A nanobody against a DUF2945 domain-containing protein

The target, from Actinomadura bangladeshensis: MEQFSVGDHVRWNSEAGYVEGVIIKKHTKDVEYKGHMRRCSKDDPQYEIQSDKTDHVAMHKGKALTKL

The starting nanobody: QVQLVESGGGLVQAGGSLRLSCAASGRTDIVKNVGWFRQAQGKEREFVATIKLKSGSTYYTNSVKGRFTISRDDATNTVYLQMNSLKPEDTAIYYCAAALGRLSEPTMREDDVNYWGQGTQVTVSS

Modelled complex:
Amino acid sequence: MEQFSVGDHVRWNSEAGYVEGVIIKKHTKDVEYKGHMRRCSKDDPQYEIQSDKTDHVAMHKGKALTKL
Amino acid sequence: QVQLVESGGGLVQAGGSLRLSCAASGRTDIVKNVGWFRQAQGKEREFVATIKLKSGSTYYTNSVKGRFTISRDDATNTVYLQMNSLKPEDTAIYYCAAALGRLSEPTMREDDVNYWGQGTQVTVSS
């Protein structure tokens, strides 16, 4: 499974089309996010990504991301 | 992907001044916020000051307001902390910190920090 690092520039598909951003956190252990537990592991991490164009921060698994 | 190097620390008498520098290199284009933290012996590392690189807005912890000023030089990718009217209580290791995302609070929390510098010692004697 492809993994990414903090600082990587990535792209993902959103409702408005492809969006680009910078990975700001990598979660390899379960994390509470917006009141809900998110399942994360070393083999299947989740990433927080700061959008290039907006204040939006997205959270995605690596399979949703493409390194630019 | 971002390296931070602090300089300017040292020994100074109470009432004196020092200017700390934080030189950034690497992927500096992705850094949104730079700040300073400090850690006195036996204490938790604490927030001191931050600057938002886009707007130039600054925030300070209460104990340093009016005495410390954070500023930047975009041409050299360097952030400064001018420390005036220094007190023995300001004695600490000072760390430069870089955040790639927006801050969760107007100030910078340790959880917001993506890259740390090595730290520079500031010692204020009476």
């Amino acid at each position: 499974m492809e993994q990414f690092s903090v600082g990587d520039h990535v792209r993902w598909n959103s409702e408005a089309g492809y969006v680009e951003g910078v990975i700001i956190k990598k979660h390899t252990k379960d994390v509470e996010y917006k009141g809900h537990m998110r399942r994360c592991s070393k083999d299947d991490p989740q990433y927080e990504i700061q959008s290039d164009k907006t204040d939006h921060v997205a959270m995605h698994k690596g399979k949703a991301l493409t390194k630019l | 992907q971002v390296q931070l190097v602090e300089s300017g620390g040292g020994l100074v008498q109470a009432g004196g001044s020092l200017r700390l520098s934080c030189a950034a290199s690497g992927r500096t284009d992705i850094v949104k916020n730079v700040g300073w933290f400090r850690q006195a012996q036996g204490k938790e590392r604490e927030f001191v000051a931050t600057i938002k690189l886009k707007s130039g807005s600054t925030y300070y912890t209460n104990s340093v307001k009016g005495r410390f000023t954070i500023s930047r030089d975009d041409a050299t990718n360097t952030v400064y902390l001018q420390m005036n009217s220094l007190k023995p209580e300001d004695t600490a290791i000072y760390y430069c910190a870089a955040a790639l995302g927006r801050l969760s609070e107007p100030t910078m929390r340790e959880d917001d920090v993506n890259y740390w510098g090595q730290g520079t010692q500031v010692t204020v004697s009476s």

The site spans target strand residues G7, D8, V22 to K25, E48, Q50, S51 and V57, plus loop residues V6 and D52 to D55. Numbering is sequential along each chain, with no antibody scheme. All structures and changes in binding described here are predictions, not measurements. Mutations are always in the binder.

Trial 1 combines R27L in CDR1 with L100M and N114D in CDR3. R27 grazes target G7, L100 skims the patch around target I24, and N114 rests on target V6 while hydrogen bonding to the I24 backbone. The variant underperforms the start in silico. It has no reliable pose to explain why.

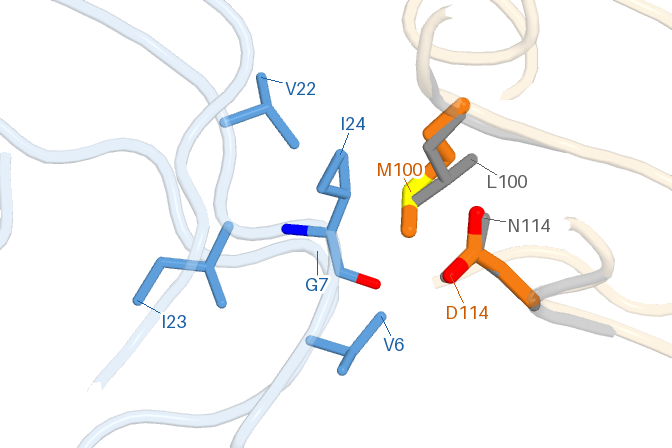
L100M and N114D, laid onto the earlier pose near target V6 and I24, with old side chains gray, new ones orange and target residues blue. Each close-up shows one of several predicted models, with close polar atoms joined by dashes; the description keeps to bonds found in a majority of the models.

Trial 2 makes G101P, R102N and N114T in CDR3. G101 brushes target I24 and Q50, R102 bonds through its backbone to Q50 and leans on target D55, and N114 holds the I24 backbone. In silico, this set underperforms the start. Its placement is uncertain, and no single mutation can be blamed.

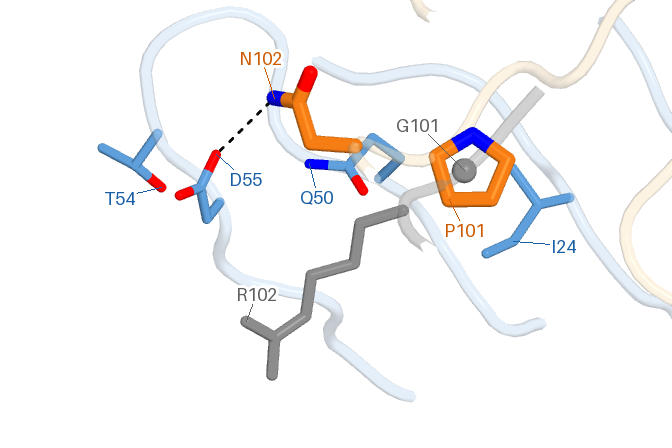
R102N and G101P near target I24, Q50 and D55.

Trial 3 tests I30L, N114S and Y115F. I30 in CDR1 lies against target G7 and V22, while N114 and Y115 bond to the target backbone at I24 and V6. The result underperforms the start in silico. No dependable pose emerges, though shortening N114 and removing the tyrosine hydroxyl could cost those bonds.

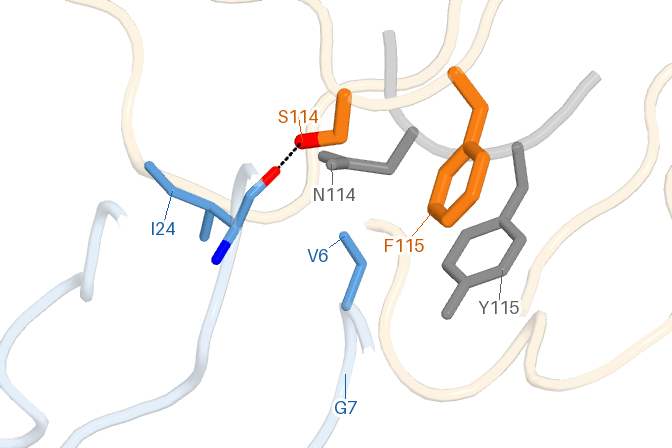
N114S and Y115F near target V6, G7 and I24.

Trial 4 pairs K32N in CDR1, where lysine rests on target Q50, with G101R, where glycine only brushes target I24 and Q50. The pair outperforms the start in silico and becomes the best design so far. N32 hardly reaches Q50, but R101 lies against target I24 and V57. Binder L100 settles onto I24, and R102 gains contact with Q50 and a bond to the target D52 backbone. Binder D111 loses its salt bridge to target K25, and Y115 its bond to V6. Arginine's long stem may fill space that glycine left empty, though the two mutations share the credit.

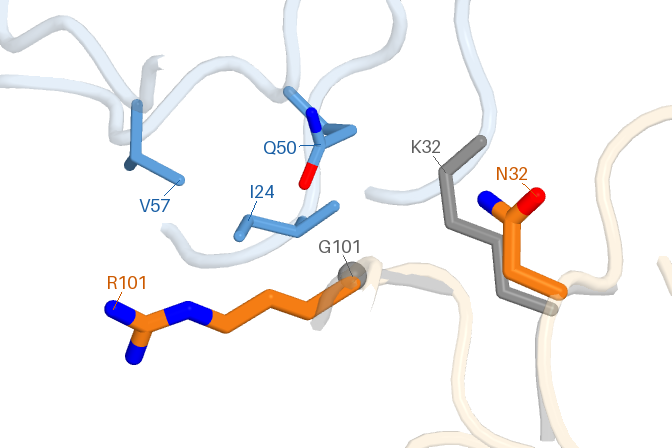
G101R and K32N with target I24, Q50 and V57.

Trial 5 makes N32S, replacing an asparagine at the fringe of target Q50. It roughly matches the best design so far in silico and is not kept. Serine has no lasting target contact, while binder R102 adds a bond to the target S51 backbone. The light touch at position 32 seems dispensable.

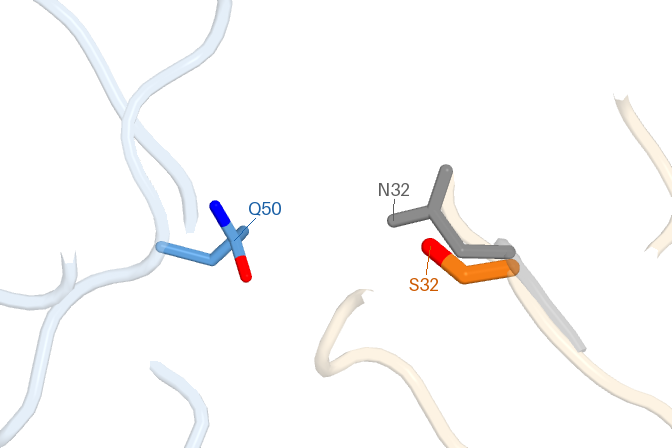
N32S beside target Q50.

Trial 6 is N114L, at the asparagine bonded to the target I24 backbone. This mutation underperforms the best design so far by a wide margin in silico. The pose becomes unreliable. Leucine is similar in size but its side chain cannot hydrogen bond, suggesting that the amide matters.

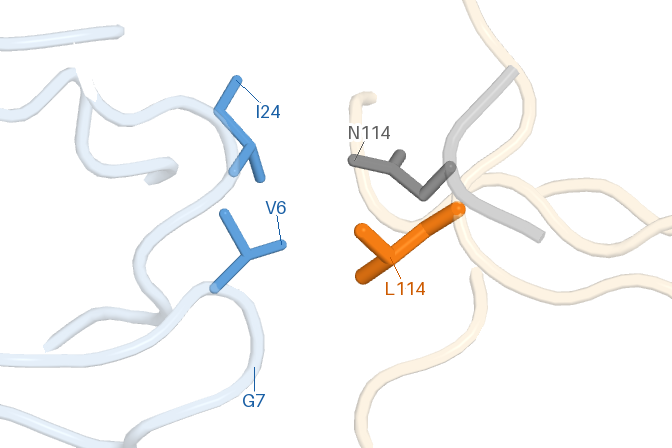
N114L near target V6, G7 and I24.

Trial 7 introduces D29S in CDR1 with S104K and P106E in CDR3, none replacing a steady target contact. Together they outperform the best design so far in silico, and all are carried forward. Only K104 reaches the target, grazing D55. Opposite charges may help there, but the lysine's contribution is not isolated.

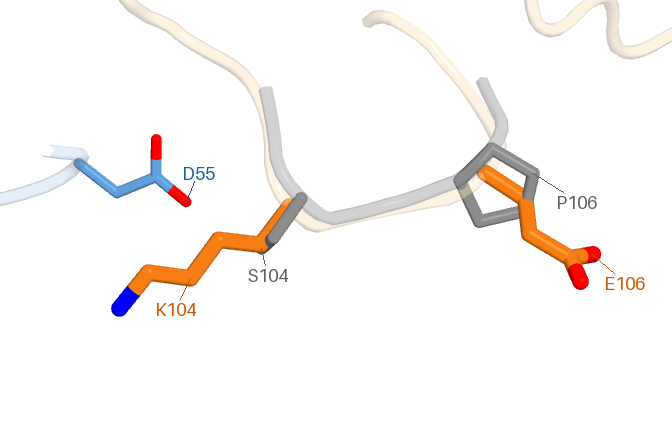
S104K and P106E with target D55.

Trial 8 makes K52Y in CDR2, where the lysine has no persistent target contact. In silico it greatly outperforms the best design so far and takes its place. Tyrosine makes no steady contact either, and binder Q1 lets go of target G7 and D8. The contacts do not explain the gain; an effect on the nanobody's loop conformation is one possibility.

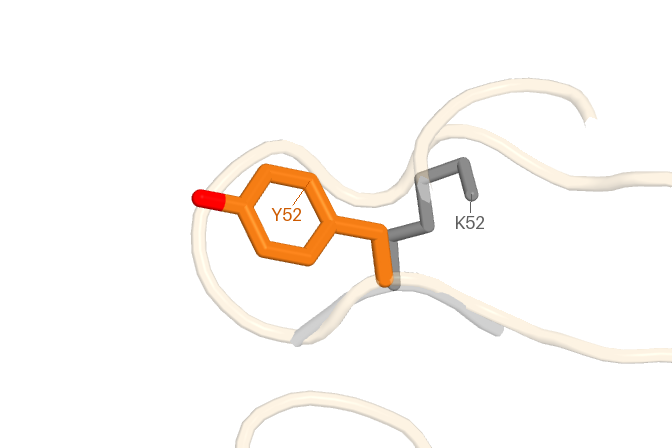
K52Y, with no target residue close enough to draw.

Trial 9 applies I30R, R102L and K104E. I30 covers target G7 and V22. R102 now engages target Q50 and the D52 and T54 backbone, and both it and K104 form salt bridges with target D55. The variant underperforms the best design so far badly in silico. No trustworthy pose results. Removing both positive charges and putting an acid near D55 is a plausible cause.

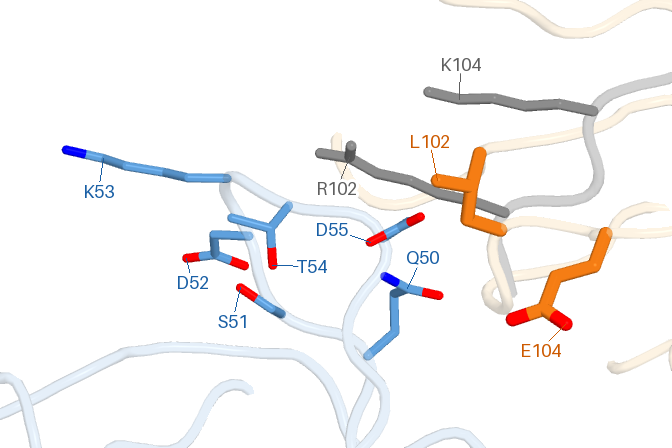
R102L and K104E near target Q50 to D55.

Trial 10 brings I30M, L100F and R101Y. I30 sits on target G7 and V22, L100 and R101 both press on target I24, and R101 pairs with target E48. Against the best design so far, they underperform heavily in silico. The binder cannot be placed with confidence. The rings may crowd I24, and tyrosine cannot replace the salt bridge.

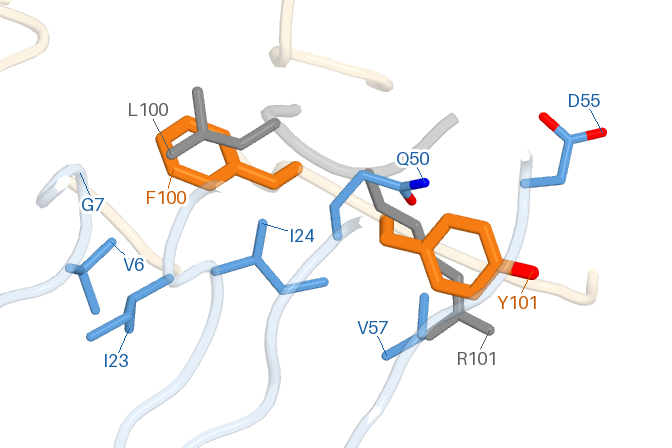
R101Y and L100F near target I24, Q50 and V57.

Trial 11 consists of I30W, K104H and Y115L, whose old residues respectively cover target G7 and V22, pair with D55 and skim V6. This combination strongly underperforms the best design so far in silico. With the pose unresolved, tryptophan's bulk and the loss of lysine's charge are only candidate reasons.

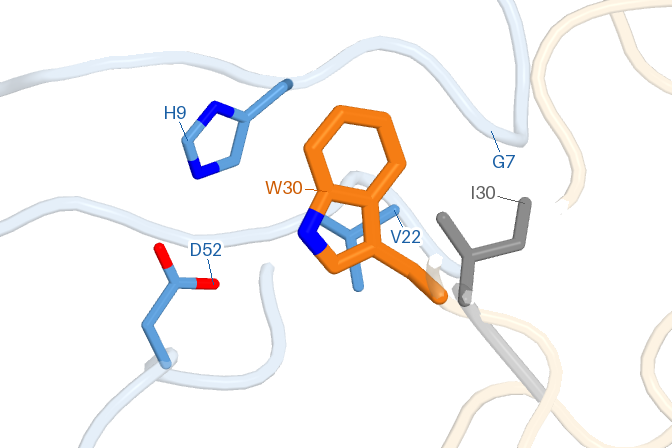
I30W near target G7, H9, V22 and D52.

Trial 12 tries N114Y, replacing the amide that bonds to the target I24 backbone. Tyrosine underperforms the best design so far in silico. It rests on target V6 and loses the bond. As with leucine, a larger nonpolar surface appears a poor substitute for that polar link.

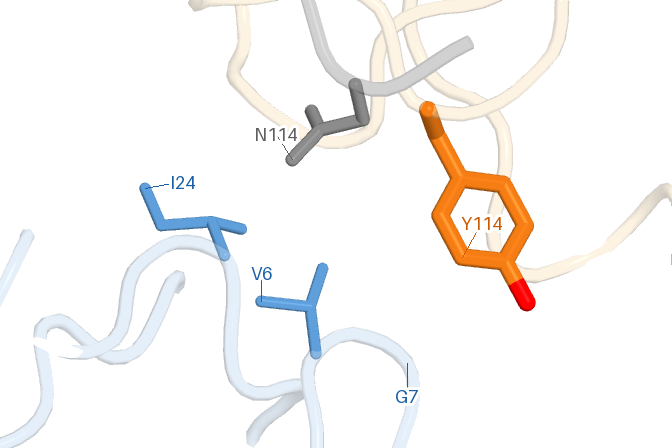
N114Y with target V6, G7 and I24.

Trial 13 is R102H, at the arginine spanning target Q50, D52, T54 and D55. In silico, histidine underperforms the best design so far by a long way. It hydrogen bonds to Q50, D55 and the T54 backbone, but the D55 salt bridge and D52 bond disappear, as does binder R101's bridge to target E48. A shorter, mostly neutral side chain probably serves this acidic loop less well.

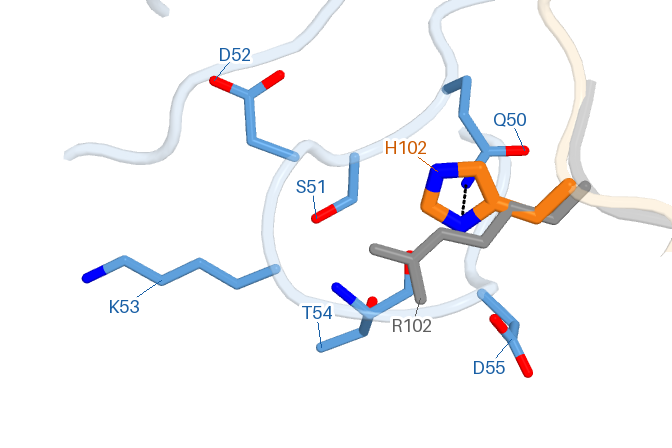
R102H with target Q50 to D55.

Trial 14 joins R27Y and N114E, at residues bonded to the target backbone at G7 and I24 respectively. The two sharply underperform the best design so far in silico. Y27 only brushes G7, E114 lies on target V6, and binder D111 loses the salt bridge to target K25 that it had regained. Losing these polar links likely contributes, although the mutations cannot be separated.

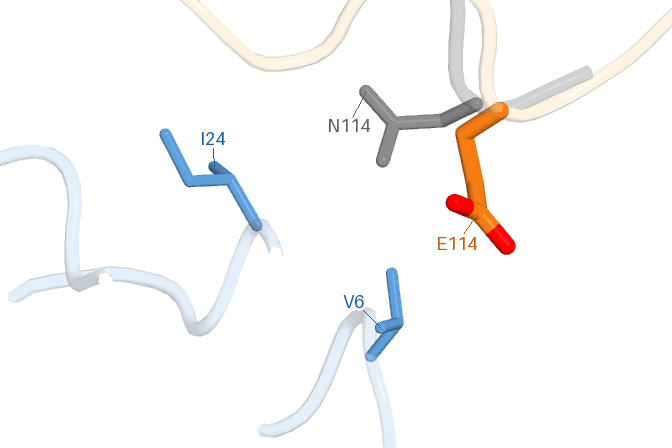
N114E with target V6 and I24.

Trial 15 tests L100M alone, where leucine sits against target I24. Compared with the best design so far, it underperforms in silico. Methionine touches more of the target, reaching V6 and G7 as well, but binder R101 ends up near target K25. Repulsion between these positive charges may outweigh the added contact.

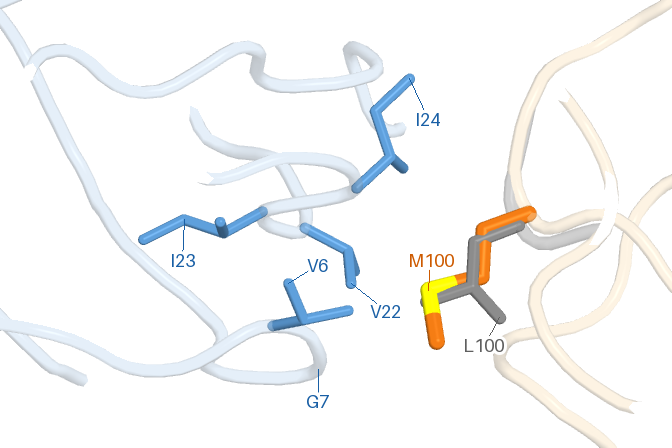
L100M with target V6, G7 and V22 to I24.

Trial 16 makes L100N, R101M and R102L in the stretch that covers target I24 and pairs with E48 and D55. It underperforms the best design so far severely in silico. There is no credible pose, but both arginine charges are gone and a polar residue replaces the leucine on hydrophobic I24, either of which could hurt.

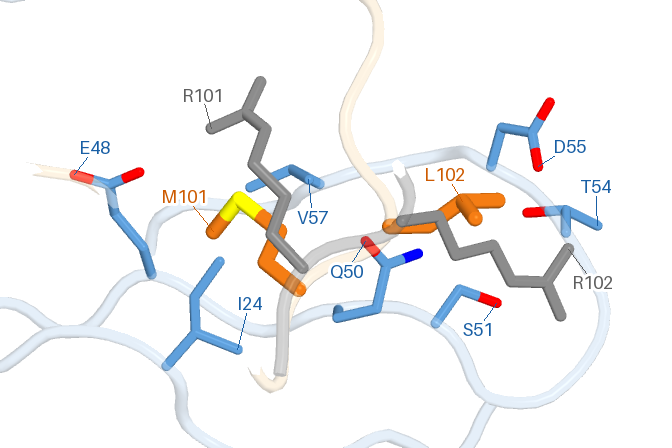
R102L and R101M, laid onto the earlier pose near target I24, E48, Q50 and D55.

Trial 17 combines R101I, R102E and N114D, replacing the partners of target E48, D55 and the I24 backbone. In silico the set underperforms the best design so far by a large margin. Its position on the target is unsettled. Glutamate could repel D55, and aspartate lacks asparagine's side-chain hydrogen bond donor.

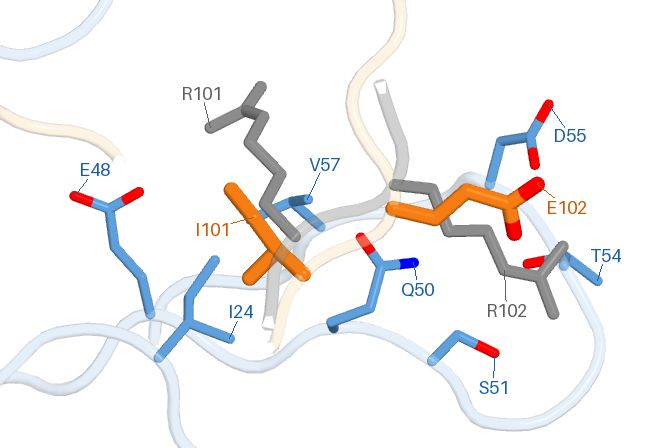
R102E and R101I, laid onto the earlier pose near target I24, E48, Q50 and D55.

Trial 18 pairs R27E with L100I, where arginine bonds to the target G7 backbone and leucine contacts target I24. The variant greatly underperforms the best design so far in silico. E27 merely grazes G7, while I100 contacts target V22 and I24. Binder R101 loses its bridge to E48, and R102 no longer nestles against T54 and D55. Charge reversal or isoleucine's branching could be shifting the loops.

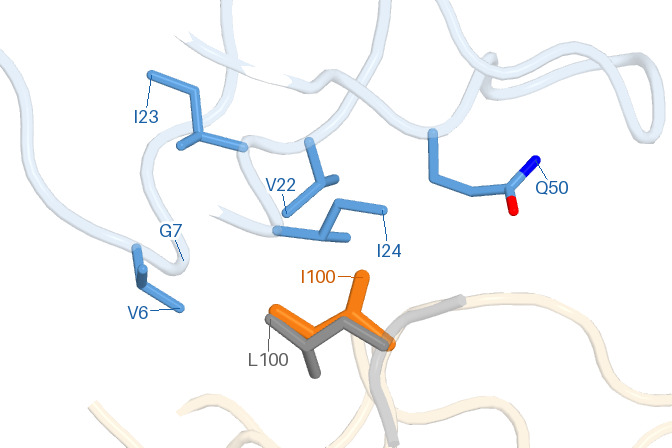
L100I with target V22, I24 and Q50.

The overall best is the trial 8 design, carrying D29S, K32N, K52Y, G101R, S104K and P106E. It far outperforms the start in silico, with a confidently predicted interface.

Its sequence: QVQLVESGGGLVQAGGSLRLSCAASGRTSIVNNVGWFRQAQGKEREFVATIYLKSGSTYYTNSVKGRFTISRDDATNTVYLQMNSLKPEDTAIYYCAAALRRLKEETMREDDVNYWGQGTQVTVSS

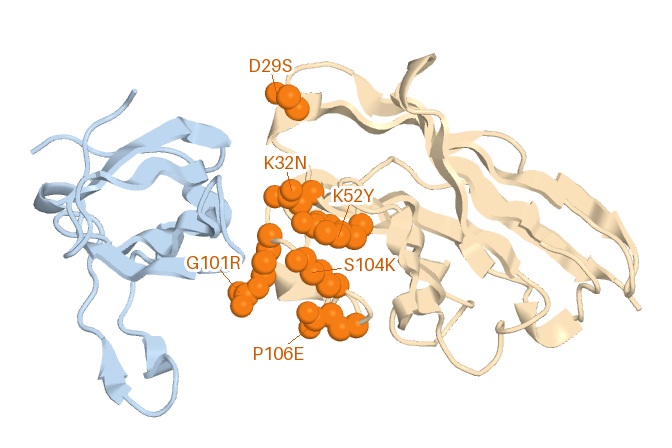
The final complex, with the target pale blue, the binder pale orange and side chains that differ from the start as orange spheres.

The predictions favor a positively charged CDR3 facing the target's acids: R101 for E48, and R102 and K104 for D55, with R102 also holding Q50 and the neighboring loop backbone. They favor aliphatic contacts from binder L100 on target I24 and binder I30 on target G7 and V22. Polar links complete the interface, from binder N114 to the I24 backbone, R27 to the G7 backbone and D111 to K25. Binder Y52 is favored despite having no steady contact, while position 32 accepts asparagine or serine.

Single mutations argue against histidine at 102, leucine or tyrosine at 114, and methionine at 100. Evidence against acids near target D55, or replacements of binder R27 and I30, comes only from combined mutations and is less certain. Extra contact is not favored when it costs a backbone hydrogen bond or brings like charges together.